# Shaping a minibinder for an Agrococcus envelope stress response protein

A phenylalanine lies on a strand of the target, an Asp23/Gls24 family envelope stress response protein from Agrococcus, with a helix and a proline-bearing loop nearby. A 65-residue minibinder meets this surface with two short strands and two helices. The structures and binding outcomes here come from computation, and none is measured.

Target sequence: MTEGQQRVECGGRTSISARSLHAIATRLASEAARTRDSDVSLNLSDDNGLLRAAVRLPLAVAPLGQPVMERAHGIRTAITEGMQRFADRAVSAVDVRFEGVNLPQERRVR

Starting binder: NIYIKPPSPFYFPEDSSIEEQIEILKEIKKFLEKVKKKVKDKEIRKLLIKQIKQIDKEIEKLENQ

Folding the sequences together gives this model.
């Protein structure tokens, strides 16, 4: 007798909404780039069951900034690993576009 | 922060070739030089100079592969 487990549709295909996926990916990108969520423009699309992410965000110029290629790689890695970990979604590609340069504001000295 | 928008985004495709990476870095360098001409704050100019030198080192590494 093996009827002890009922697999009802209530949990059969649990999916995170497109809005939630977008919010998760945006947060991952902004944290990796050390920028605000509002500075990130992100598009998610379907690639045969995998996610493709197109990310546009500013390039920040800071005293301890990393090389540009390392930043692009870091953003890719954060989205790829984070979407798998937090949303259980595999990512096939992350396109990173730096649109603009953020400079630090002048600090007032007393 | 001060945001300055270039004419087009600096695109890093996942499978870019070494030559494409070098061209993108050169475009970023050109844009930062342009930004540097407009910025008068000495400390911000020092940061821009440092970033430009770092980009030159990135390009040099790629050219030596």
């Amino acid at each position: 007798m093996t009827e002890g487990q009922q697999r009802v549709e209530c949990g059969g295909r649990t999916s995170i909404s497109a809005r939630s996926l977008h919010a998760i990916a945006t947060r991952l990108a902004s944290e990796a780039a050390r920028t605000r969520d509002s500075d990130v423009s992100l598009n998610l699309s379907d690639d045969n069951g995998l996610l493709r992410a197109a990310v546009r965000l500013p390039l920040a110029v800071a005293p301890l900034g990393q090389p540009v290629m390392e930043r692009a790689h870091g953003i890719r890695t954060a989205i790829t690993e984070g979407m798998q970990r937090f949303a259980d979604r595999a990512v096939s590609a992350v396109d990173v576009r730096f649109e603009g340069v953020n400079l630090p504001q002048e600090r007032r000295v007393r | 922060n001060i945001y300055i928008k270039p004419p087009s985004p600096f695109y890093f495709p996942e499978d870019s070739s070494i030559e494409e990476q070098i061209e993108i870095l050169k475009e970023i360098k050109k844009f930062l030089e342009k930004v540097k001409k407009k910025v008068k704050d000495k400390e911000i100019r020092k940061l821009l100079i440092k970033q430009i030198k770092q980009i030159d080192k990135e390009i040099e590494k790629l050219e030596n592969q």

Every substitution is in the binder. Each round is compared with the reference, the best design so far, which is initially the starting binder.

## Round 1: glutamine 51 to glutamate

Q: What does glutamine 51 to glutamate do in the second helix?

A: Predicted binding stays about the same. A hydrogen bond to the target's Arg71 becomes a salt bridge, but the cost of drawing a charge out of water may cancel the attraction. The reference stands.

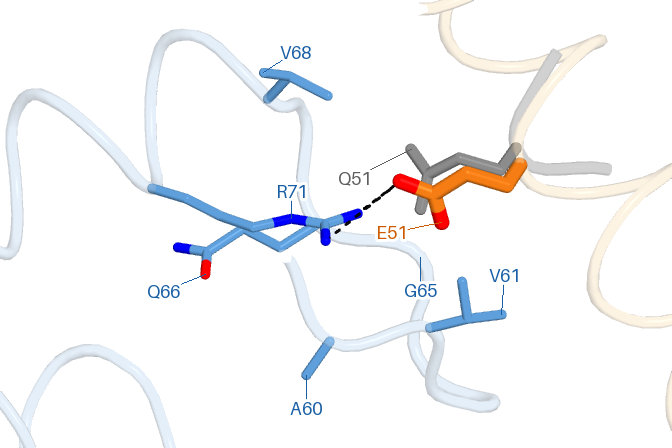
Glutamine 51 to glutamate near Val68 and Arg71, with the old side chain gray, the new one orange and target residues blue. Each close-up shows one of several predicted models, with close polar atoms joined by dashes; the description keeps to bonds found in a majority of the models.

## Round 2: glutamate 14 to glutamine, glutamate 58 to glutamine

Q: What follows from glutamate 14 to glutamine, in a loop, plus glutamate 58 to glutamine, in the second helix?

A: The pair leaves predicted binding essentially unchanged. Gln14 adds contacts with the target's Ala93 and Asp95, while Gln58 loses the hydrogen bonds to the backbone of target Val68 and Met69. These effects may offset each other, and neither substitution is kept.

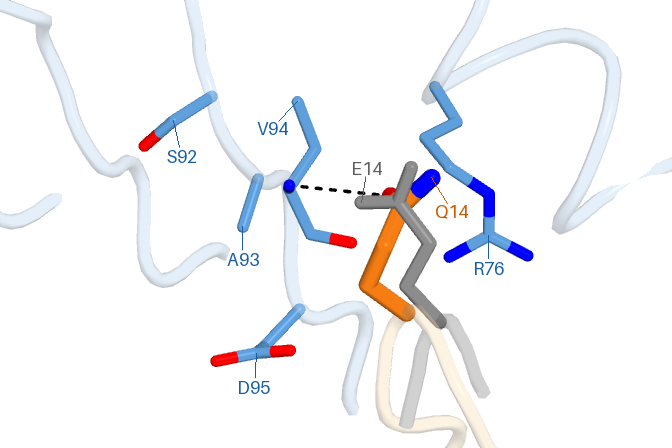
Glutamate 14 to glutamine, with the target's Arg76, Ala93, Val94 and Asp95.

## Round 3: leucine 47 to isoleucine

Q: How does the second helix take leucine 47 to isoleucine?

A: No clear change in binding is predicted. The side chain stays on the target's Pro63 and trades Pro104 for Val61 and Ala62. Either hydrophobic shape seems to serve, and Leu47 remains.

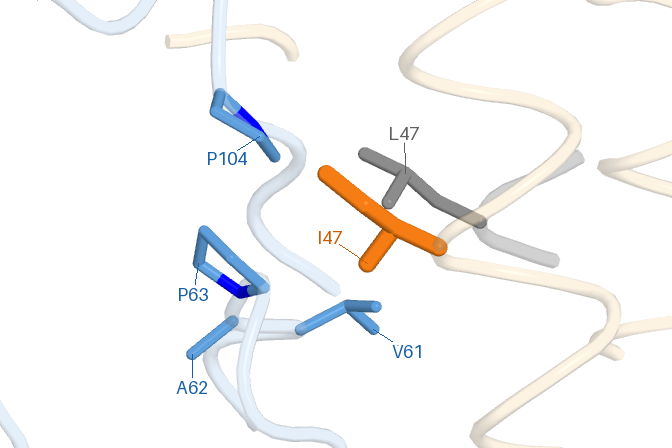
Leucine 47 to isoleucine, with the target's Val61, Ala62, Pro63 and Pro104.

## Round 4: glutamate 14 to histidine

Q: What comes of glutamate 14 to histidine, just past the second strand?

A: It is predicted to strengthen binding greatly. Glu14 lies against the target's Arg76 and hydrogen-bonds to the backbone of Val94. His14 instead rests on Ala93 and bonds to Asp95 through both backbone and side chain. Glutamine reaches these residues too, so histidine's advantage may lie in its flat ring. This design becomes the reference.

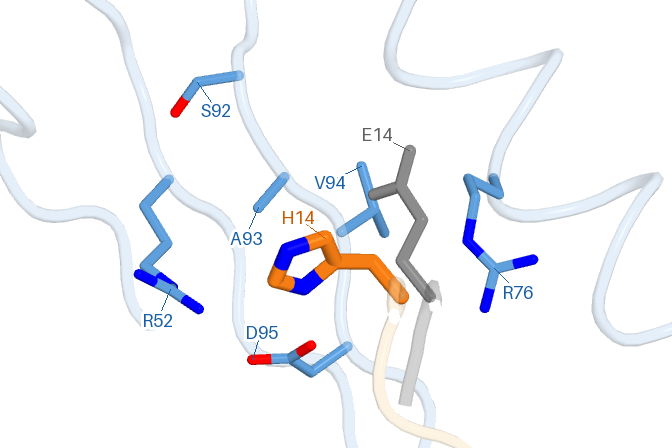
Glutamate 14 to histidine, with the target's Arg76, Ala93, Val94 and Asp95.

## Round 5: glutamine 21 to phenylalanine

Q: How does glutamine 21 to phenylalanine play out in the first helix?

A: Binding is predicted to weaken. Both side chains touch the target's Met69, so the contacts offer no clear explanation. Gln21 stays.

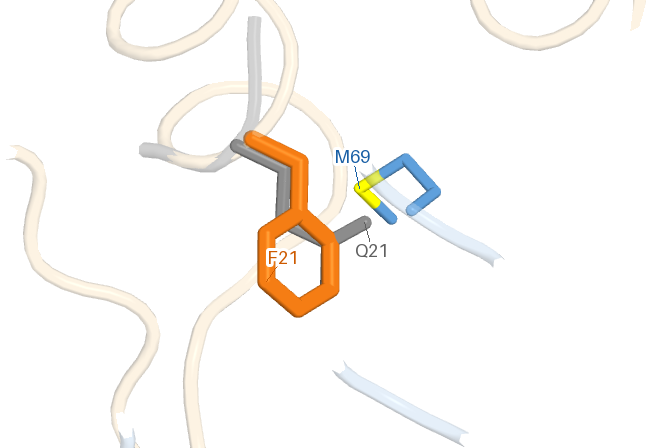
Glutamine 21 to phenylalanine beside the target's Met69.

## Round 6: glutamine 51 to aspartate

Q: What happens with glutamine 51 to aspartate?

A: This substitution is predicted to weaken binding. Asp51 replaces the hydrogen bond to the target's Arg71 with a salt bridge, while the binder's Glu58 stops packing against target Met69. Since glutamate is tolerated here, the shorter reach is a plausible cause. Gln51 is retained.

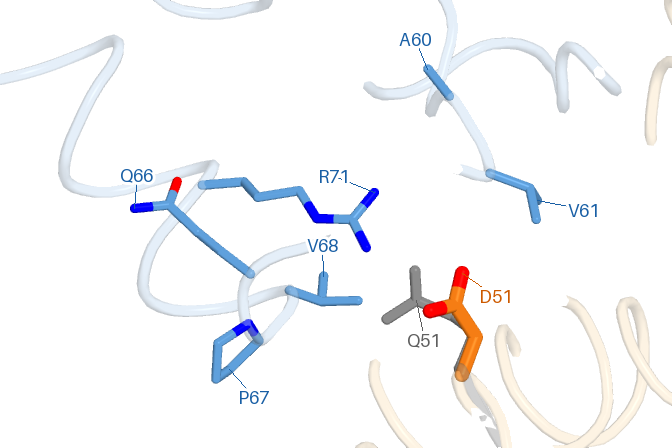
Glutamine 51 to aspartate, with the target's Gln66, Val68 and Arg71.

## Round 7: leucine 47 to methionine, leucine 48 to phenylalanine

Q: How do leucine 47 to methionine and leucine 48 to phenylalanine fare together in the second helix?

A: Predicted binding weakens sharply. Met47 loses the target's Ala62, Phe48 keeps Leu103 but loses Val61, and the binder's N-terminal segment sheds contacts too. The new shapes may fit poorly between the target's loop and strand, though neither can be blamed alone. Both leucines stay.

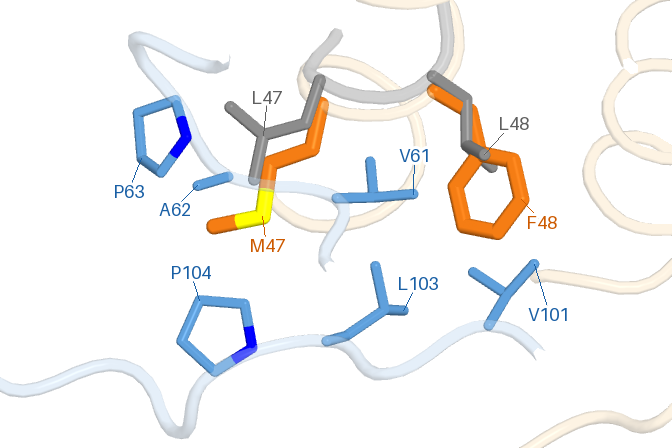
Leucine 47 to methionine and leucine 48 to phenylalanine, with the target's Val61, Ala62, Pro63 and Leu103.

## Round 8: leucine 47 to isoleucine

Q: What does leucine 47 to isoleucine do with His14 in place?

A: Predicted binding again holds level. Ile47 keeps the target's Ala62 and Pro63 and exchanges Pro104 for Val61, apparently an even trade. The reference is unchanged.

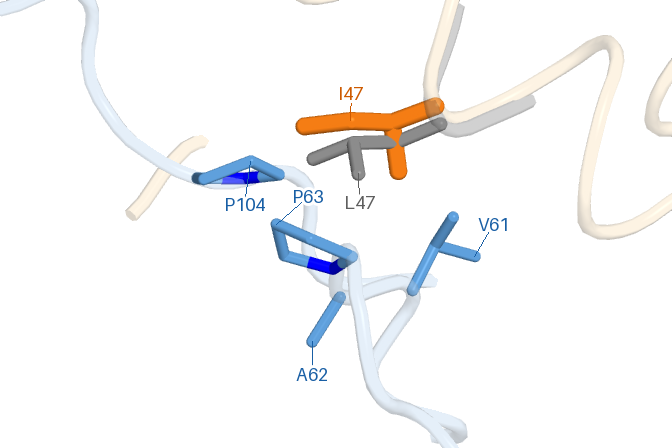
Leucine 47 to isoleucine among the target's Val61, Ala62, Pro63 and Pro104.

## Round 9: phenylalanine 10 to leucine

Q: What is the effect of phenylalanine 10 to leucine on the second strand?

A: Weaker binding is predicted. Leu10 preserves the backbone hydrogen bond with the target's Phe98 but no longer packs against it. The broad aromatic ring probably provides cover that leucine cannot, and Phe10 stays.

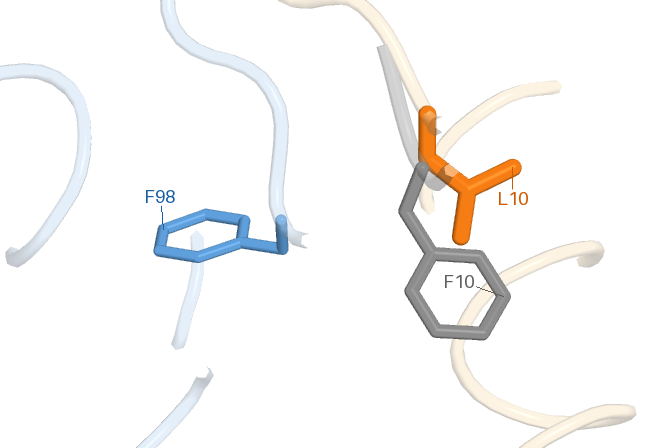
Phenylalanine 10 to leucine beside the target's Phe98.

## Round 10: phenylalanine 10 to glutamate, glutamate 58 to aspartate

Q: What about phenylalanine 10 to glutamate combined with glutamate 58 to aspartate?

A: Together they are predicted to weaken binding severely. Glu10, like leucine, loses the packing on the target's Phe98. Asp58 still touches target Met69 but loses Pro67, Val68 and the hydrogen bonds to the backbone of Val68 and Met69, perhaps being too short. Both losses may contribute, and the pair is dropped.

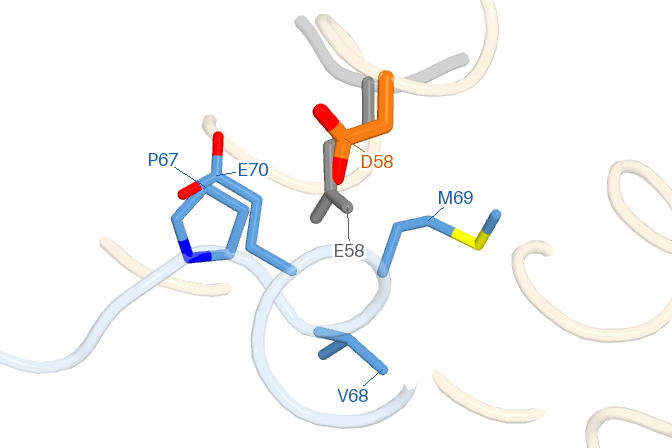
Glutamate 58 to aspartate, with the target's Pro67, Val68 and Met69.

## Round 11: phenylalanine 12 to methionine, glutamate 58 to valine

Q: Where does phenylalanine 12 to methionine, on the second strand, lead when joined by glutamate 58 to valine?

A: A large loss of binding is predicted. Met12 keeps the target's Met69 and Phe98 and gains packing on Ala72 and Val96, but loses Val68 and a backbone hydrogen bond to Arg76. Val58 only grazes target Pro67 and Met69, and its side chain cannot hydrogen-bond. Either change could be responsible, and neither is kept.

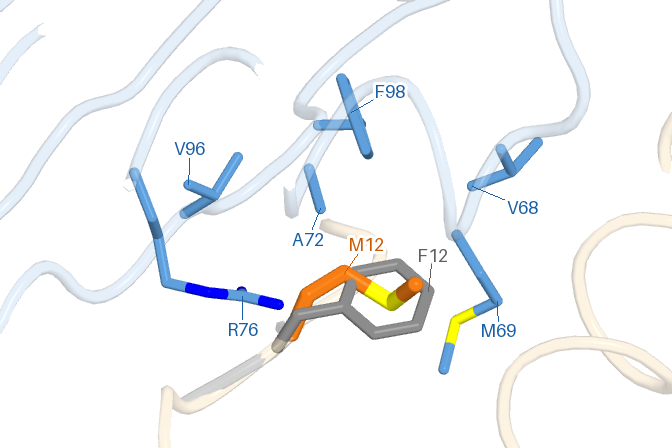
Phenylalanine 12 to methionine, with the target's Val68, Met69, Ala72, Val96 and Phe98.

## Round 12: isoleucine 2 to glutamate

Q: How does the first strand respond to isoleucine 2 to glutamate?

A: The change is predicted to weaken binding. The backbone bond with the target's Leu103 survives, but the side chain leaves Gln105 for Leu103 and brings a negative charge near Glu106. Repulsion may contribute, as may glutamate's lower preference for strands. Ile2 remains.

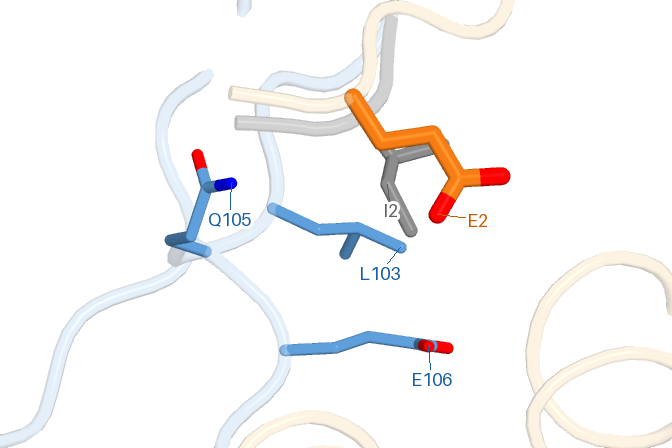
Isoleucine 2 to glutamate, with the target's Leu103, Gln105 and Glu106.

## Round 13: tyrosine 3 to phenylalanine, glutamine 54 to isoleucine

Q: What results from tyrosine 3 to phenylalanine, in the first strand, with glutamine 54 to isoleucine, in the second helix?

A: The pair is predicted to strengthen binding. Phe3 still packs on the target's Pro58, Glu99 and Gly100, without tyrosine's hydrogen bond to the Glu99 backbone. Ile54 exchanges a hydrogen bond to the backbone of target Gly65 for packing on Gly65 and Pro67. Nonpolar contact may suit these spots, but the credit cannot be divided. Both substitutions enter the reference.

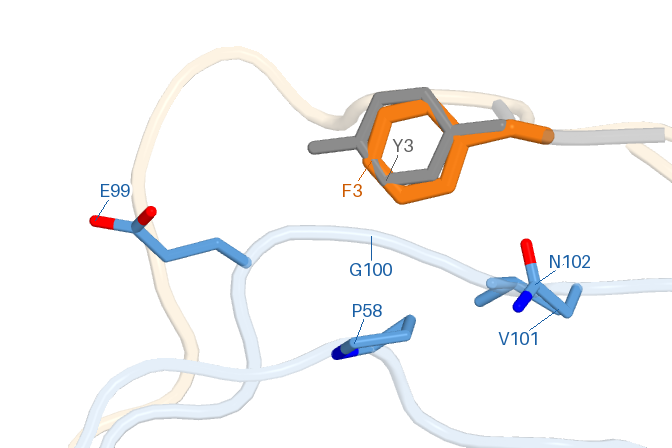
Tyrosine 3 to phenylalanine, with the target's Pro58, Glu99 and Gly100.

## Round 14: phenylalanine 12 to tyrosine, leucine 48 to glutamate

Q: How does the design handle phenylalanine 12 to tyrosine alongside leucine 48 to glutamate?

A: Much weaker binding is predicted. Tyr12 keeps phenylalanine's contacts and adds packing on the target's Val96, while Glu48 keeps target Leu103 but loses Val61. Each puts a polar group in hydrophobic surroundings, so either may be costly. The reference stands.

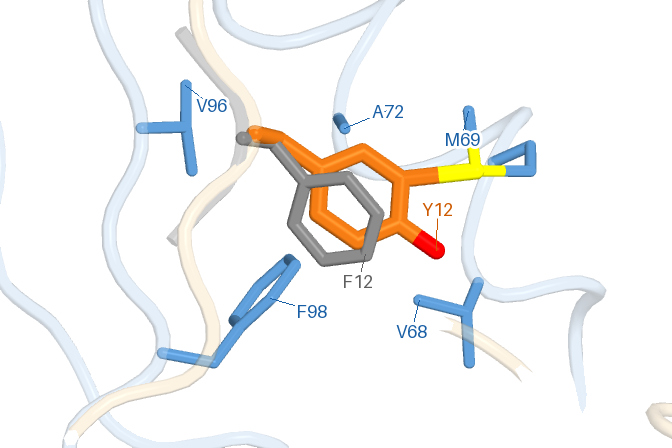
Phenylalanine 12 to tyrosine, with the target's Val68, Met69, Ala72, Val96 and Phe98.

## Round 15: isoleucine 2 to glutamate, phenylalanine 12 to tryptophan

Q: What do isoleucine 2 to glutamate and phenylalanine 12 to tryptophan do together?

A: They are predicted to weaken binding greatly. Glu2 has no stable contact with the target, losing even the backbone bond with Leu103. Trp12 fills the same pocket as phenylalanine and adds target Val96, but the binder's Leu25 loses target Val68, possibly through crowding. Glu2 is already unfavorable alone, so tryptophan's share is uncertain. Neither is kept.

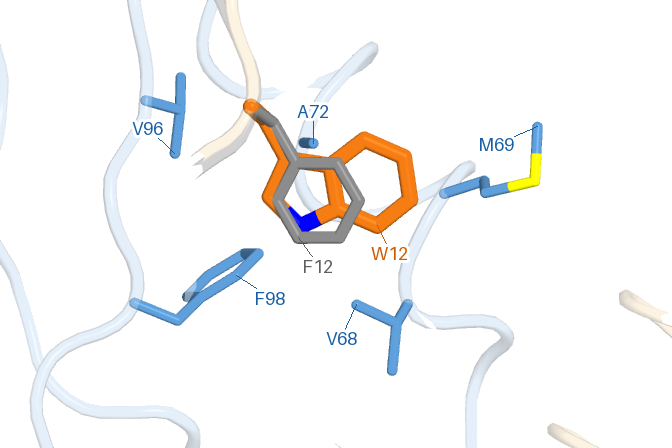
Phenylalanine 12 to tryptophan, with the target's Val68, Met69, Ala72, Val96 and Phe98.

## Round 16: proline 6 to alanine

Q: What does proline 6 to alanine do in the loop between the strands?

A: Binding is predicted to strengthen. Pro6 only brushes the target's Glu99 and Gly100, whereas Ala6 forms a backbone-to-backbone hydrogen bond with Glu99. Alanine has the amide hydrogen that proline lacks, which probably lets the strand pairing extend. This design is the new reference.

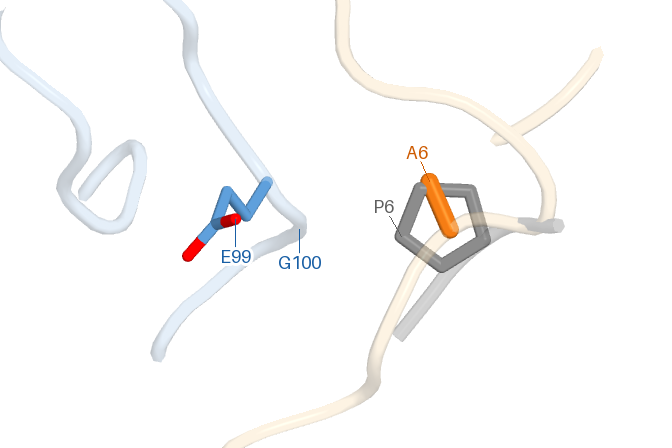
Proline 6 to alanine beside the target's Glu99 and Gly100.

## Round 17: lysine 50 to arginine

Q: What is the outcome of lysine 50 to arginine in the second helix?

A: Predicted binding is about level. Both long, positive side chains hydrogen-bond to the backbone of the target's Pro63, and arginine's extra contact with Leu64 seems to add little. Lys50 stays.

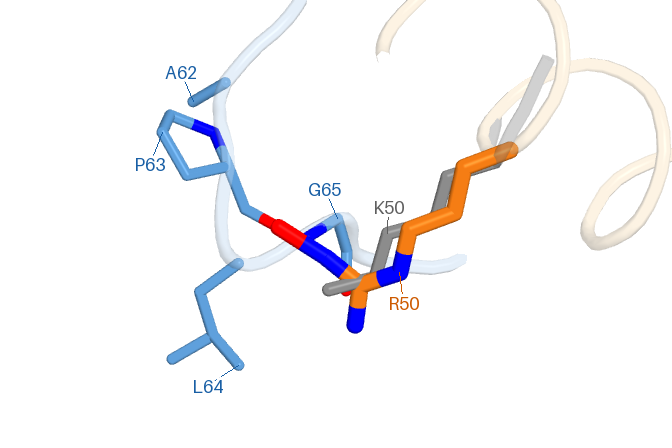
Lysine 50 to arginine, with the target's Pro63 and Leu64.

## Round 18: leucine 25 to phenylalanine

Q: How does leucine 25 to phenylalanine fare in the first helix?

A: It is predicted to weaken binding. Phe25 touches the target's Val68 and Met69 as leucine does, but the binder's Glu58 stops packing on target Val68. The ring may crowd this shared patch, and Leu25 is retained.

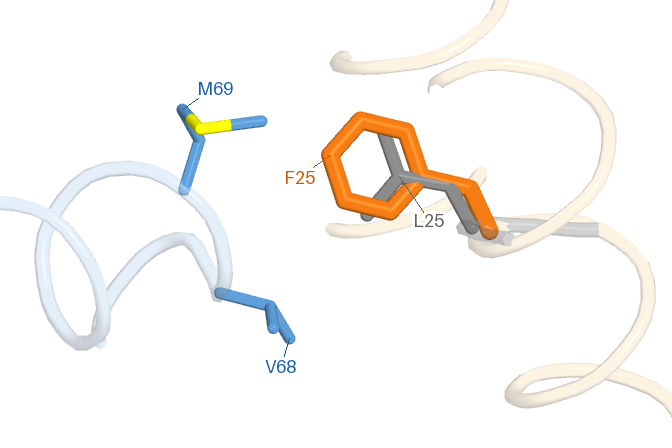
Leucine 25 to phenylalanine beside the target's Val68 and Met69.

## Round 19: histidine 14 to phenylalanine

Q: What follows from histidine 14 to phenylalanine?

A: Little difference in binding is predicted. Phe14 keeps the packing on the target's Ala93 and the backbone bond to Asp95, but lacks histidine's side-chain hydrogen bond. This suggests that the ring matters more than that bond. His14 remains.

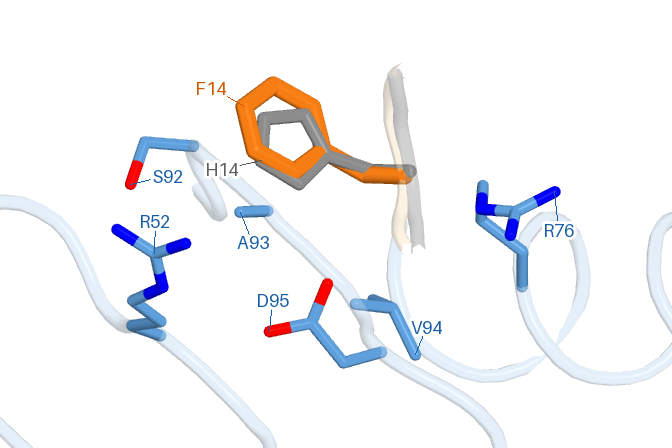
Histidine 14 to phenylalanine, with the target's Ala93 and Asp95.

## The final design

The best design is the reference from round 16, carrying tyrosine 3 to phenylalanine, proline 6 to alanine, glutamate 14 to histidine and glutamine 54 to isoleucine. It is predicted to bind far more strongly than the starting binder, and its interface is modelled with confidence.

Final binder: NIFIKAPSPFYFPHDSSIEEQIEILKEIKKFLEKVKKKVKDKEIRKLLIKQIKIIDKEIEKLENQ

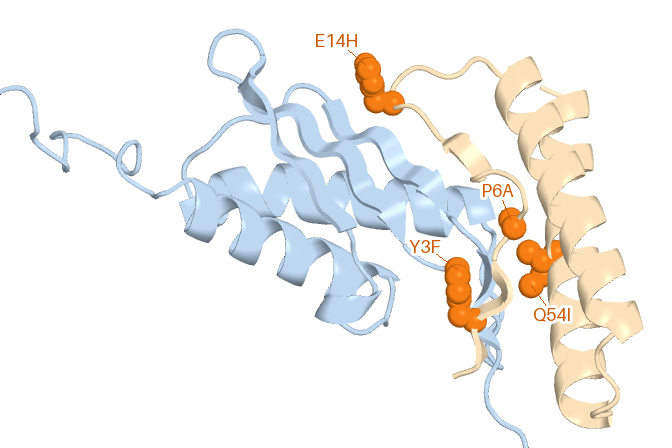
The whole final complex, with the target pale blue, the binder pale orange and the side chains that differ from the start as orange spheres.

## What this target wants from a binder

The predictions favor backbone pairing along the target's strand from Asp95 to Leu103, supplied by the binder's Ile2, Ile4, Ala6, Phe10, Phe12 and His14. Position 6 does better with a free backbone amide, position 10 with an aromatic ring against target Phe98, and position 14 with a ring over target Ala93.

They also favor well-fitted hydrophobic side chains: the binder's Phe12 and Leu25 on target Val68 and Met69, leucine or isoleucine at 47 on target Pro63, and Leu48 on target Val61. Phe3 and Ile54 are favored as a pair. Among polar residues, the predictions support glutamine or glutamate at 51 for target Arg71, lysine or arginine at 50 for the backbone of target Pro63, and Glu58 for the backbone of target Val68 and Met69. The evidence for positions 12, 48 and 58 comes only from paired substitutions.

The predictions argue against glutamate at binder position 2, near target Glu106, aspartate at 51, phenylalanine at 21 or 25, and loss of the ring at 10. A new salt bridge or a larger side chain does not by itself improve predicted binding to this target.